Client: A phenylalanine on one of the target's helices meets a cluster of my nanobody's side chains. The target is a bacterial Immunity protein 63 domain-containing protein, possibly just one domain of it.

Target sequence: MIIKLKNKIESEVAKIGNLKLDEFGIYFSEQPSYYPEGISVIEDGNGRYNLVFTERGEITSEIPKLDDNEVTYQILKIIIKNISSHNIDEKDVDLIDNLIKNNEFEKVSQLVEKVQENRYRYEKELFEKISPLYTSWYEREHS

Starting nanobody: QVQLQESGGGLVQAGGSLRLSCAASGNTDNGFLWGWYRQAPGKEREFVAAIWVGIYTIYADSVKGRFTISRDNAKNTVYLQMNSLKPEDTAVYYCASNPVYYWGQGTQVTVSS

Computed backbone of the complex, before any changes:
Amino acid sequence: MIIKLKNKIESEVAKIGNLKLDEFGIYFSEQPSYYPEGISVIEDGNGRYNLVFTERGEITSEIPKLDDNEVTYQILKIIIKNISSHNIDEKDVDLIDNLIKNNEFEKVSQLVEKVQENRYRYEKELFEKISPLYTSWYEREHS
Amino acid sequence: QVQLQESGGGLVQAGGSLRLSCAASGNTDNGFLWGWYRQAPGKEREFVAAIWVGIYTIYADSVKGRFTISRDNAKNTVYLQMNSLKPEDTAVYYCASNPVYYWGQGTQVTVSS
């Protein structure tokens, strides 16, 4: 059951790149246990899943009772947001860093807004390569 | 709307360490830009450290190698680890998120010689 979910998620992720889930700290457990650091996908015994977030052996957050599509969406969103965070133009990084050091708050705000709009557009493009369903869910969260 | 809550300030002897925390409510999720600023009596507020998109960090020259900024995405919290503290680090430390739109109340750090 959880192996089938893992295979589904890997198949969806493959549509946007050659990516390994454990490199994002995402783990699947056939038993009601969780990893001490990262995100554990755990069956709840009722045909649903829990996402358990841990840090240094402590649970910091949990999203319970997700069906296949809901857990898949949450995992894809984590991956896509991570990818987009590392895909910022180096020239924008250098410019923002310099503006921050010089307390150019208005200019920082304007450029940050531009970078965030570009990130959202890129993230949406990645979702579109995977599924109209997940794209529509992502759009609703941002409306 | 974001509210920022700072904690961890206090009195410490020179050479000591403190860890400041800034927790955000109302969750902008990726708190696109979070930073720490400080203001000593009779001085203008100055930049200390910032982290943006969770991965890019930048520091004022005066704190490089001594201070470390980090972020816990799951807790929507930014930390400032301050090591090798000096009396000149004495100030009110402010957390700010997404430039000038959101500021914390400030937390006092006092470093005694």

Consultant: Everything I say about binding comes from computed structures and outcomes, not measurements. Numbering runs sequentially along each chain, with no antibody scheme. That phenylalanine is the target's F105, which meets the binder's framework residues Y37 and W103 and its CDR3 residues P99 and V100. CDR2 lies over the target's I88, V93 and I96, and in CDR1, D29 forms a salt bridge with the target's K81.

Client: What does L33→T in the binder's CDR1 do?

Consultant: It underperforms in silico against the starting design. L33 rests against the target's I100, whereas with threonine the complex cannot be modelled reliably. A shorter, more polar side chain probably covers that hydrophobic spot poorly.

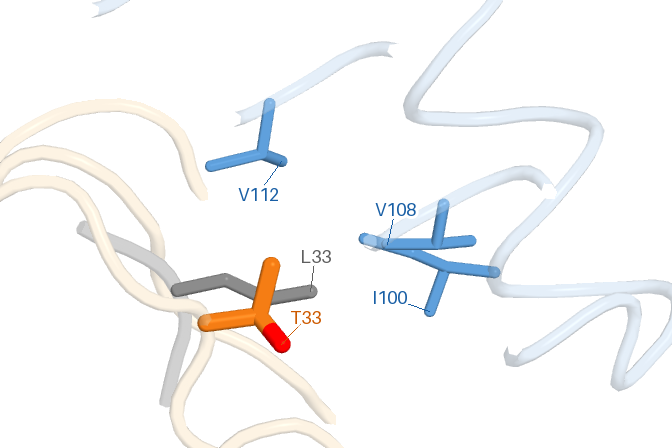
L33→T near the target's I100, V108 and V112, with the old side chain gray, the new one orange and target residues blue. Throughout, dashed lines are the polar contacts of just the one model drawn; the text counts only contacts that most of the models share.

Client: And G54→S in CDR2?

Consultant: The calculation favors it, so this variant becomes the working design. Neither residue makes steady contact with the target, but the binder's L33 now also reaches the target's V112. Serine is less flexible than glycine and may steady the loop, though that is only an inference.

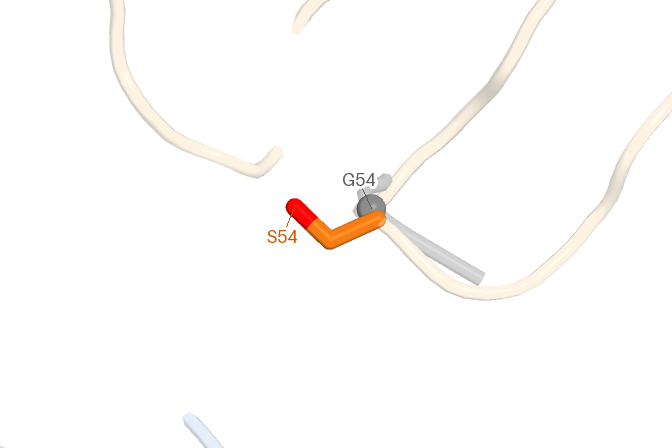
G54→S, with no target residue close enough to be drawn.

Client: How does D29→E in CDR1 fare?

Consultant: It is predicted to impair binding relative to the working design. The longer glutamate keeps the salt bridge with the target's K81, and the binder's F32 gains contact with the target's Q116. These contacts do not explain the setback.

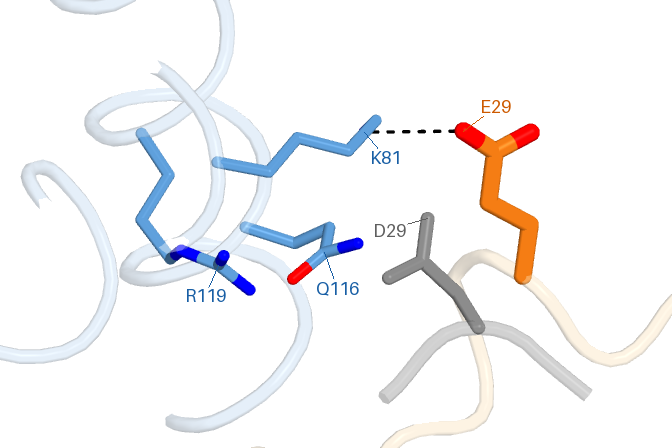
D29→E with the target's K81, Q116 and R119.

Client: What about G31→I in the same loop?

Consultant: That replacement is disfavored by the calculation. G31 grazes the target's Q116 and R119, while isoleucine finds no steady partner. The binder's F32 picks up Q116, but D29 loses its salt bridge with the target's K81, and W52 loses the target's V115. A bulky, branched residue may force the loop out of a shape that glycine allows.

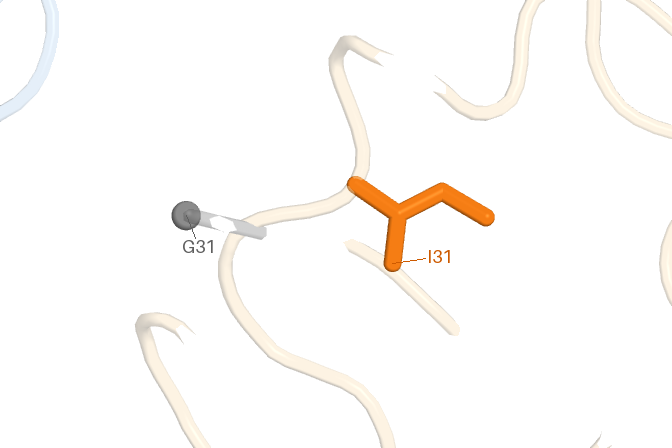
G31→I, with the old binder laid onto the new pose and no target residue close enough to be drawn.

Client: Suppose CDR1 takes L33→I.

Consultant: The variant underperforms the working design in silico. Leucine touches the target's I100 and V112, isoleucine only I100. The binder's F47 gains the target's K101, and Y56 hydrogen-bonds to the backbone of the target's S85, but the D29 salt bridge goes. Isoleucine and threonine both branch next to the backbone, so leucine's shape may matter as well as its hydrophobicity.

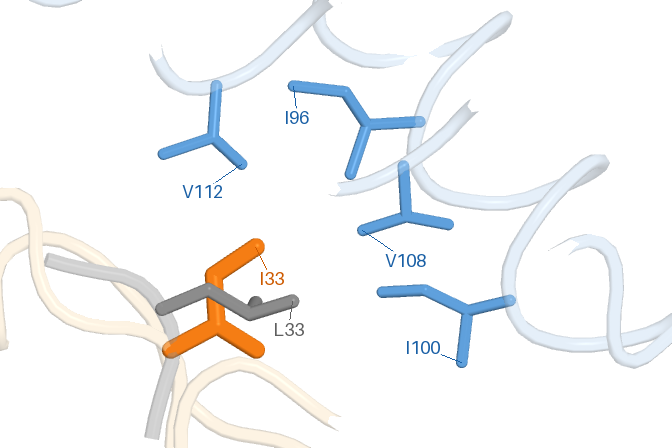
L33→I with the target's I96, I100, V108 and V112.

Client: What happens with V53→S in CDR2?

Consultant: It is predicted to impair binding severely. Valine sits against the target's I88 and R119, and with serine no dependable binding arrangement emerges. A small hydroxyl side chain is probably a poor substitute for valine's nonpolar surface there.

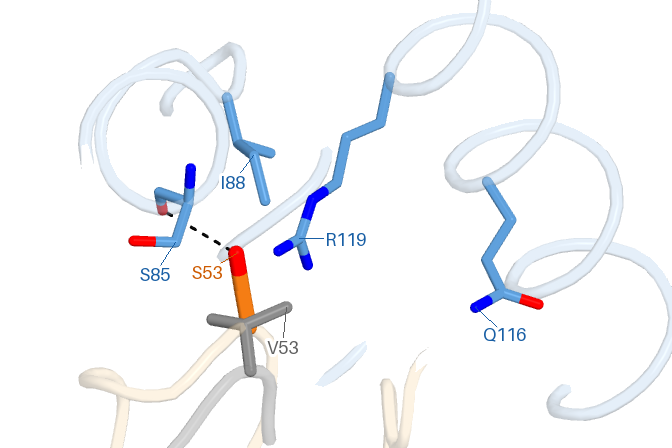
V53→S with the target's S85, I88, Q116 and R119.

Client: And D29→M in CDR1?

Consultant: The calculation disfavors it. Methionine lacks the charge that pairs aspartate with the target's K81, and the binder's placement becomes uncertain. Charge cannot be the whole story at this position, however, since glutamate keeps the bridge and also underperforms.

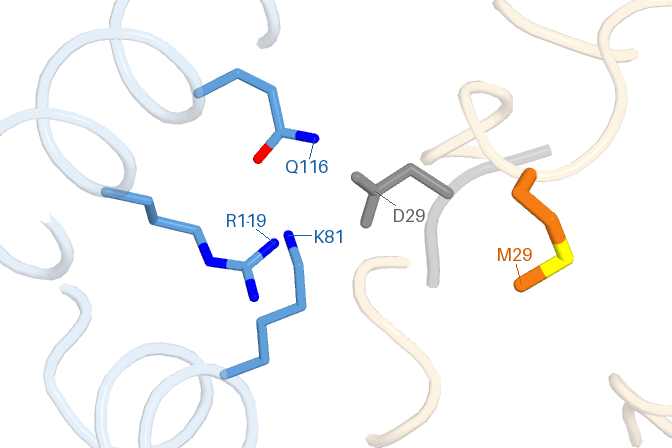
D29→M with the target's K81, Q116 and R119.

Client: How about its neighbor, N30→G?

Consultant: This one underperforms in silico. Asparagine brushes the target's S85 and R119, and glycine holds no steady contact, although the binder's F32 gains the target's Q116. So little contact is lost that added loop flexibility may be the cause.

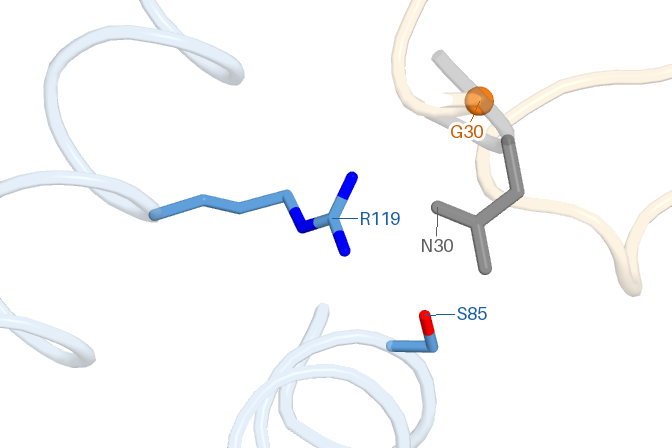
N30→G with the target's S85 and R119.

Client: What does V53→N do in CDR2?

Consultant: It is predicted to impair binding. Like valine, asparagine touches the target's I88. It also lies against S85 and hydrogen-bonds to that residue's backbone and to R119. Elsewhere, the binder's F32 gains the target's V112 and Q116, and W52 hydrogen-bonds to the target's D97, but L33 lets go of V112 and W52 of V115. The new hydrogen bonds may not repay the cost of taking a polar group out of water.

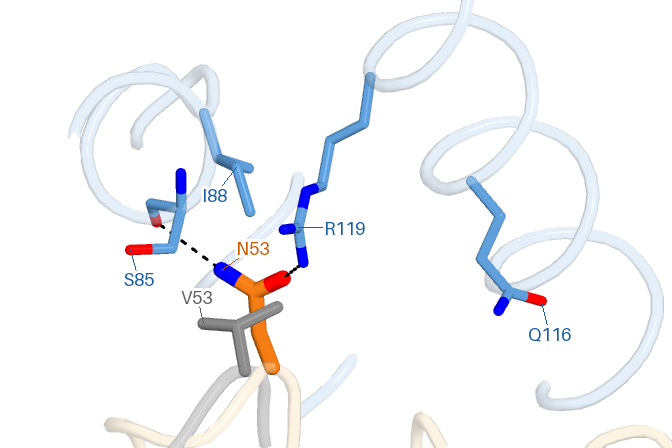
V53→N with the target's S85, I88, Q116 and R119.

Client: And V53→Y?

Consultant: Tyrosine is disfavored by the calculation. It keeps valine's contacts with the target's I88 and R119 and adds V115, while the binder's F32 gains Q116. However, the binder's I55 comes away from the target's S85 and H86, perhaps displaced by the ring. Taken together, the replacements here suggest a place for a compact, nonpolar side chain.

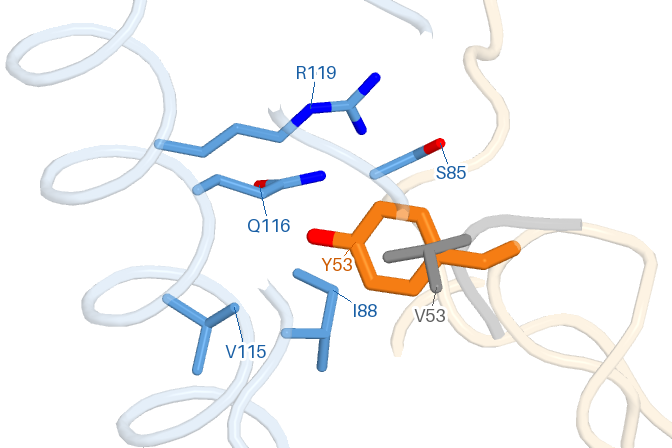
V53→Y with the target's S85, I88, V115, Q116 and R119.

Client: What about Y56→D, also in CDR2?

Consultant: It underperforms in silico by a wide margin. Tyrosine lies across the target's I88 and V93, and with aspartate the model settles on no trustworthy complex. Aspartate offers little nonpolar surface, and the target's nearby D94 and D97 would be expected to repel it.

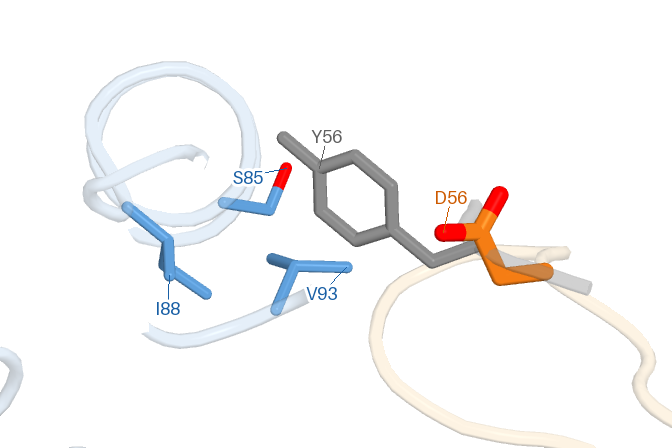
Y56→D with the target's S85, I88 and V93.

Client: How does a variant combining F32→V in CDR1, Y56→R in CDR2 and Y101→Q in CDR3 fare?

Consultant: It outperforms the working design in silico and takes its place, carrying all three replacements forward alongside G54→S. Where F32 only grazes the target's Q116, valine nestles against V115 and Q116. R56 gives up tyrosine's contact with the target's I88, but keeps V93 and forms salt bridges with D94 and D97. Position 101 stays peripheral, with tyrosine skimming the target's S109 and glutamine skimming S109 and E113.

Elsewhere, the binder's W52 hydrogen-bonds to the target's D97 and I58 reaches K101, while W52 loses V115 and I55 loses S85 and H86. Arginine's long, positively charged side chain plausibly suits this acidic patch, but no replacement can be credited individually, because they arrive together.

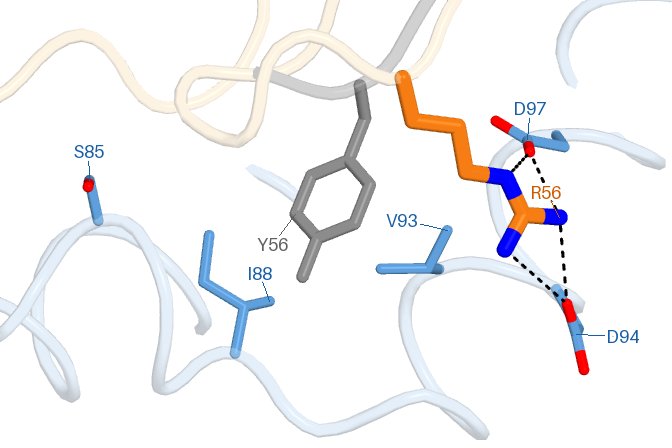
Y56→R with the target's S85, I88, V93, D94 and D97.

Client: What does D29→L do in CDR1?

Consultant: It is predicted to improve binding and joins the working design. By this stage, D29 only brushes the target's K81 and R119, so there is no steady salt bridge to lose. L29 hydrogen-bonds to K81 through its own backbone and settles against the target's E141 and H142. The binder's G31 also gains a backbone hydrogen bond to R119. Leucine seems to fit this ledge, but methionine is disfavored in the earlier background, so the benefit may depend on shape, on the intervening replacements, or on both.

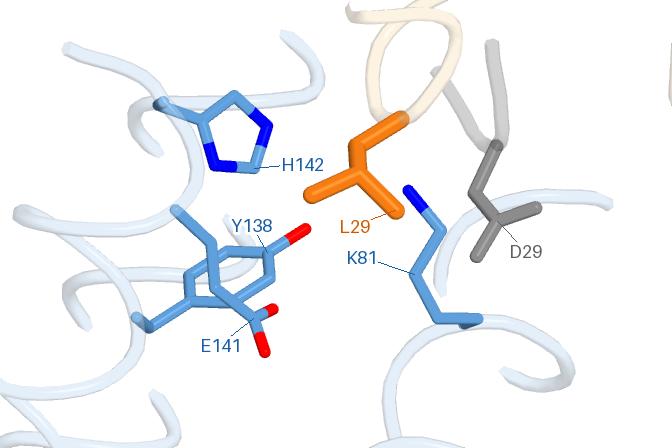
D29→L with the target's K81, Y138, E141 and H142.

Client: And N30→G on this working design?

Consultant: The calculation disfavors it here too. N30 now leans on the target's H142, whereas glycine merely skims Q116. The binder's L33 gains the target's V112, but P99 loses S109. In both backgrounds, asparagine may help hold CDR1 in shape.

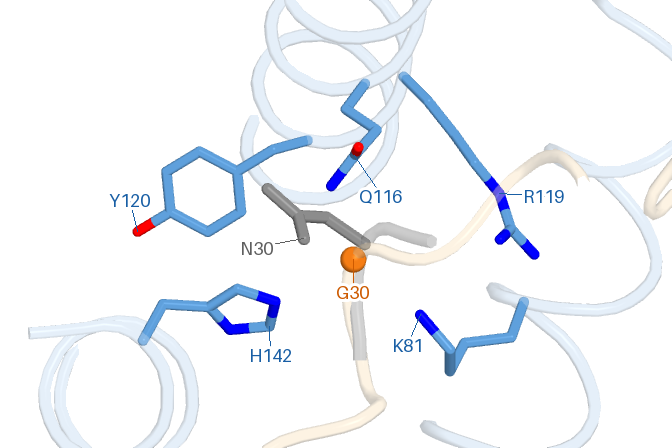
N30→G with the target's K81, Q116, R119, Y120 and H142.

Client: What about P99→V in CDR3?

Consultant: The variant underperforms in silico. Proline fits against the target's F105, V108 and S109, while valine makes no lasting contact. The losses spread, with the binder's L29 giving up the target's K81 and E141, and F47 giving up K101. Proline's rigid ring probably both fits this patch and positions the loop.

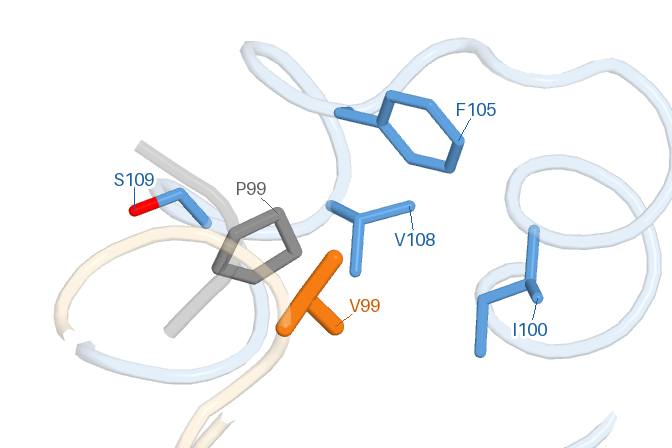
P99→V with the target's I100, F105, V108 and S109.

Client: And N30→G and W34→Y in CDR1, together with P99→V?

Consultant: The combination is predicted to impair binding. G30 trades asparagine's contact with the target's H142 for glancing ones with Q116 and R119. V99 leaves proline's seat on F105 and V108 and only skims S109, V112 and E113. Position 34 has no steady target contact either way. The binder's K75 gains a salt bridge with the target's E55, but L29 loses E141, V32 loses I88, and G31 loses its hydrogen bond to R119. N30→G and P99→V each underperform alone, so the effect of W34→Y remains unknown.

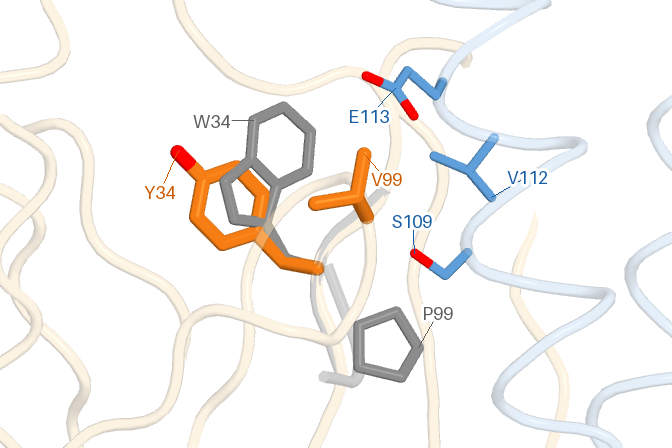
P99→V and W34→Y with the target's S109, V112 and E113, the old binder laid onto the new pose.

Client: Which design comes out best overall?

Consultant: The one carrying D29→L, F32→V, G54→S, Y56→R and Y101→Q. It far outperforms the starting design in silico, and its interface is predicted with confidence.

Final nanobody: QVQLQESGGGLVQAGGSLRLSCAASGNTLNGVLWGWYRQAPGKEREFVAAIWVSIRTIYADSVKGRFTISRDNAKNTVYLQMNSLKPEDTAVYYCASNPVQYWGQGTQVTVSS

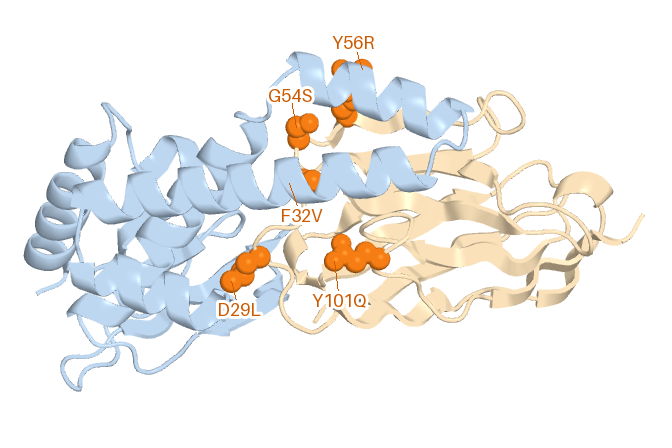
The whole final complex, with the target pale blue, the binder pale orange and side chains that differ from the start as orange spheres.

Client: What does this target want from a binder?

Consultant: The predictions favor aromatic and nonpolar cover for the target's F105, supplied by the binder's Y37, F47, P99 and V100, with proline preferred over valine at 99. Around the target's I88, they favor W52 and compact nonpolar residues such as V32 and V53. Opposite charges complete that surface, with the binder's R56 facing the target's D94 and D97, and its D61 facing K101, although none of these pairings is tested alone.

In CDR1, the predictions favor leucine at 29 and asparagine at 30 against the target's H142, and glycine at 31, whose backbone bonds to R119. They also favor keeping leucine at 33 and serine at 54, probably for shape. They disfavor a negative charge at 56, polar or bulky residues at 53, isoleucine at 31, glycine at 30, and threonine or isoleucine at 33.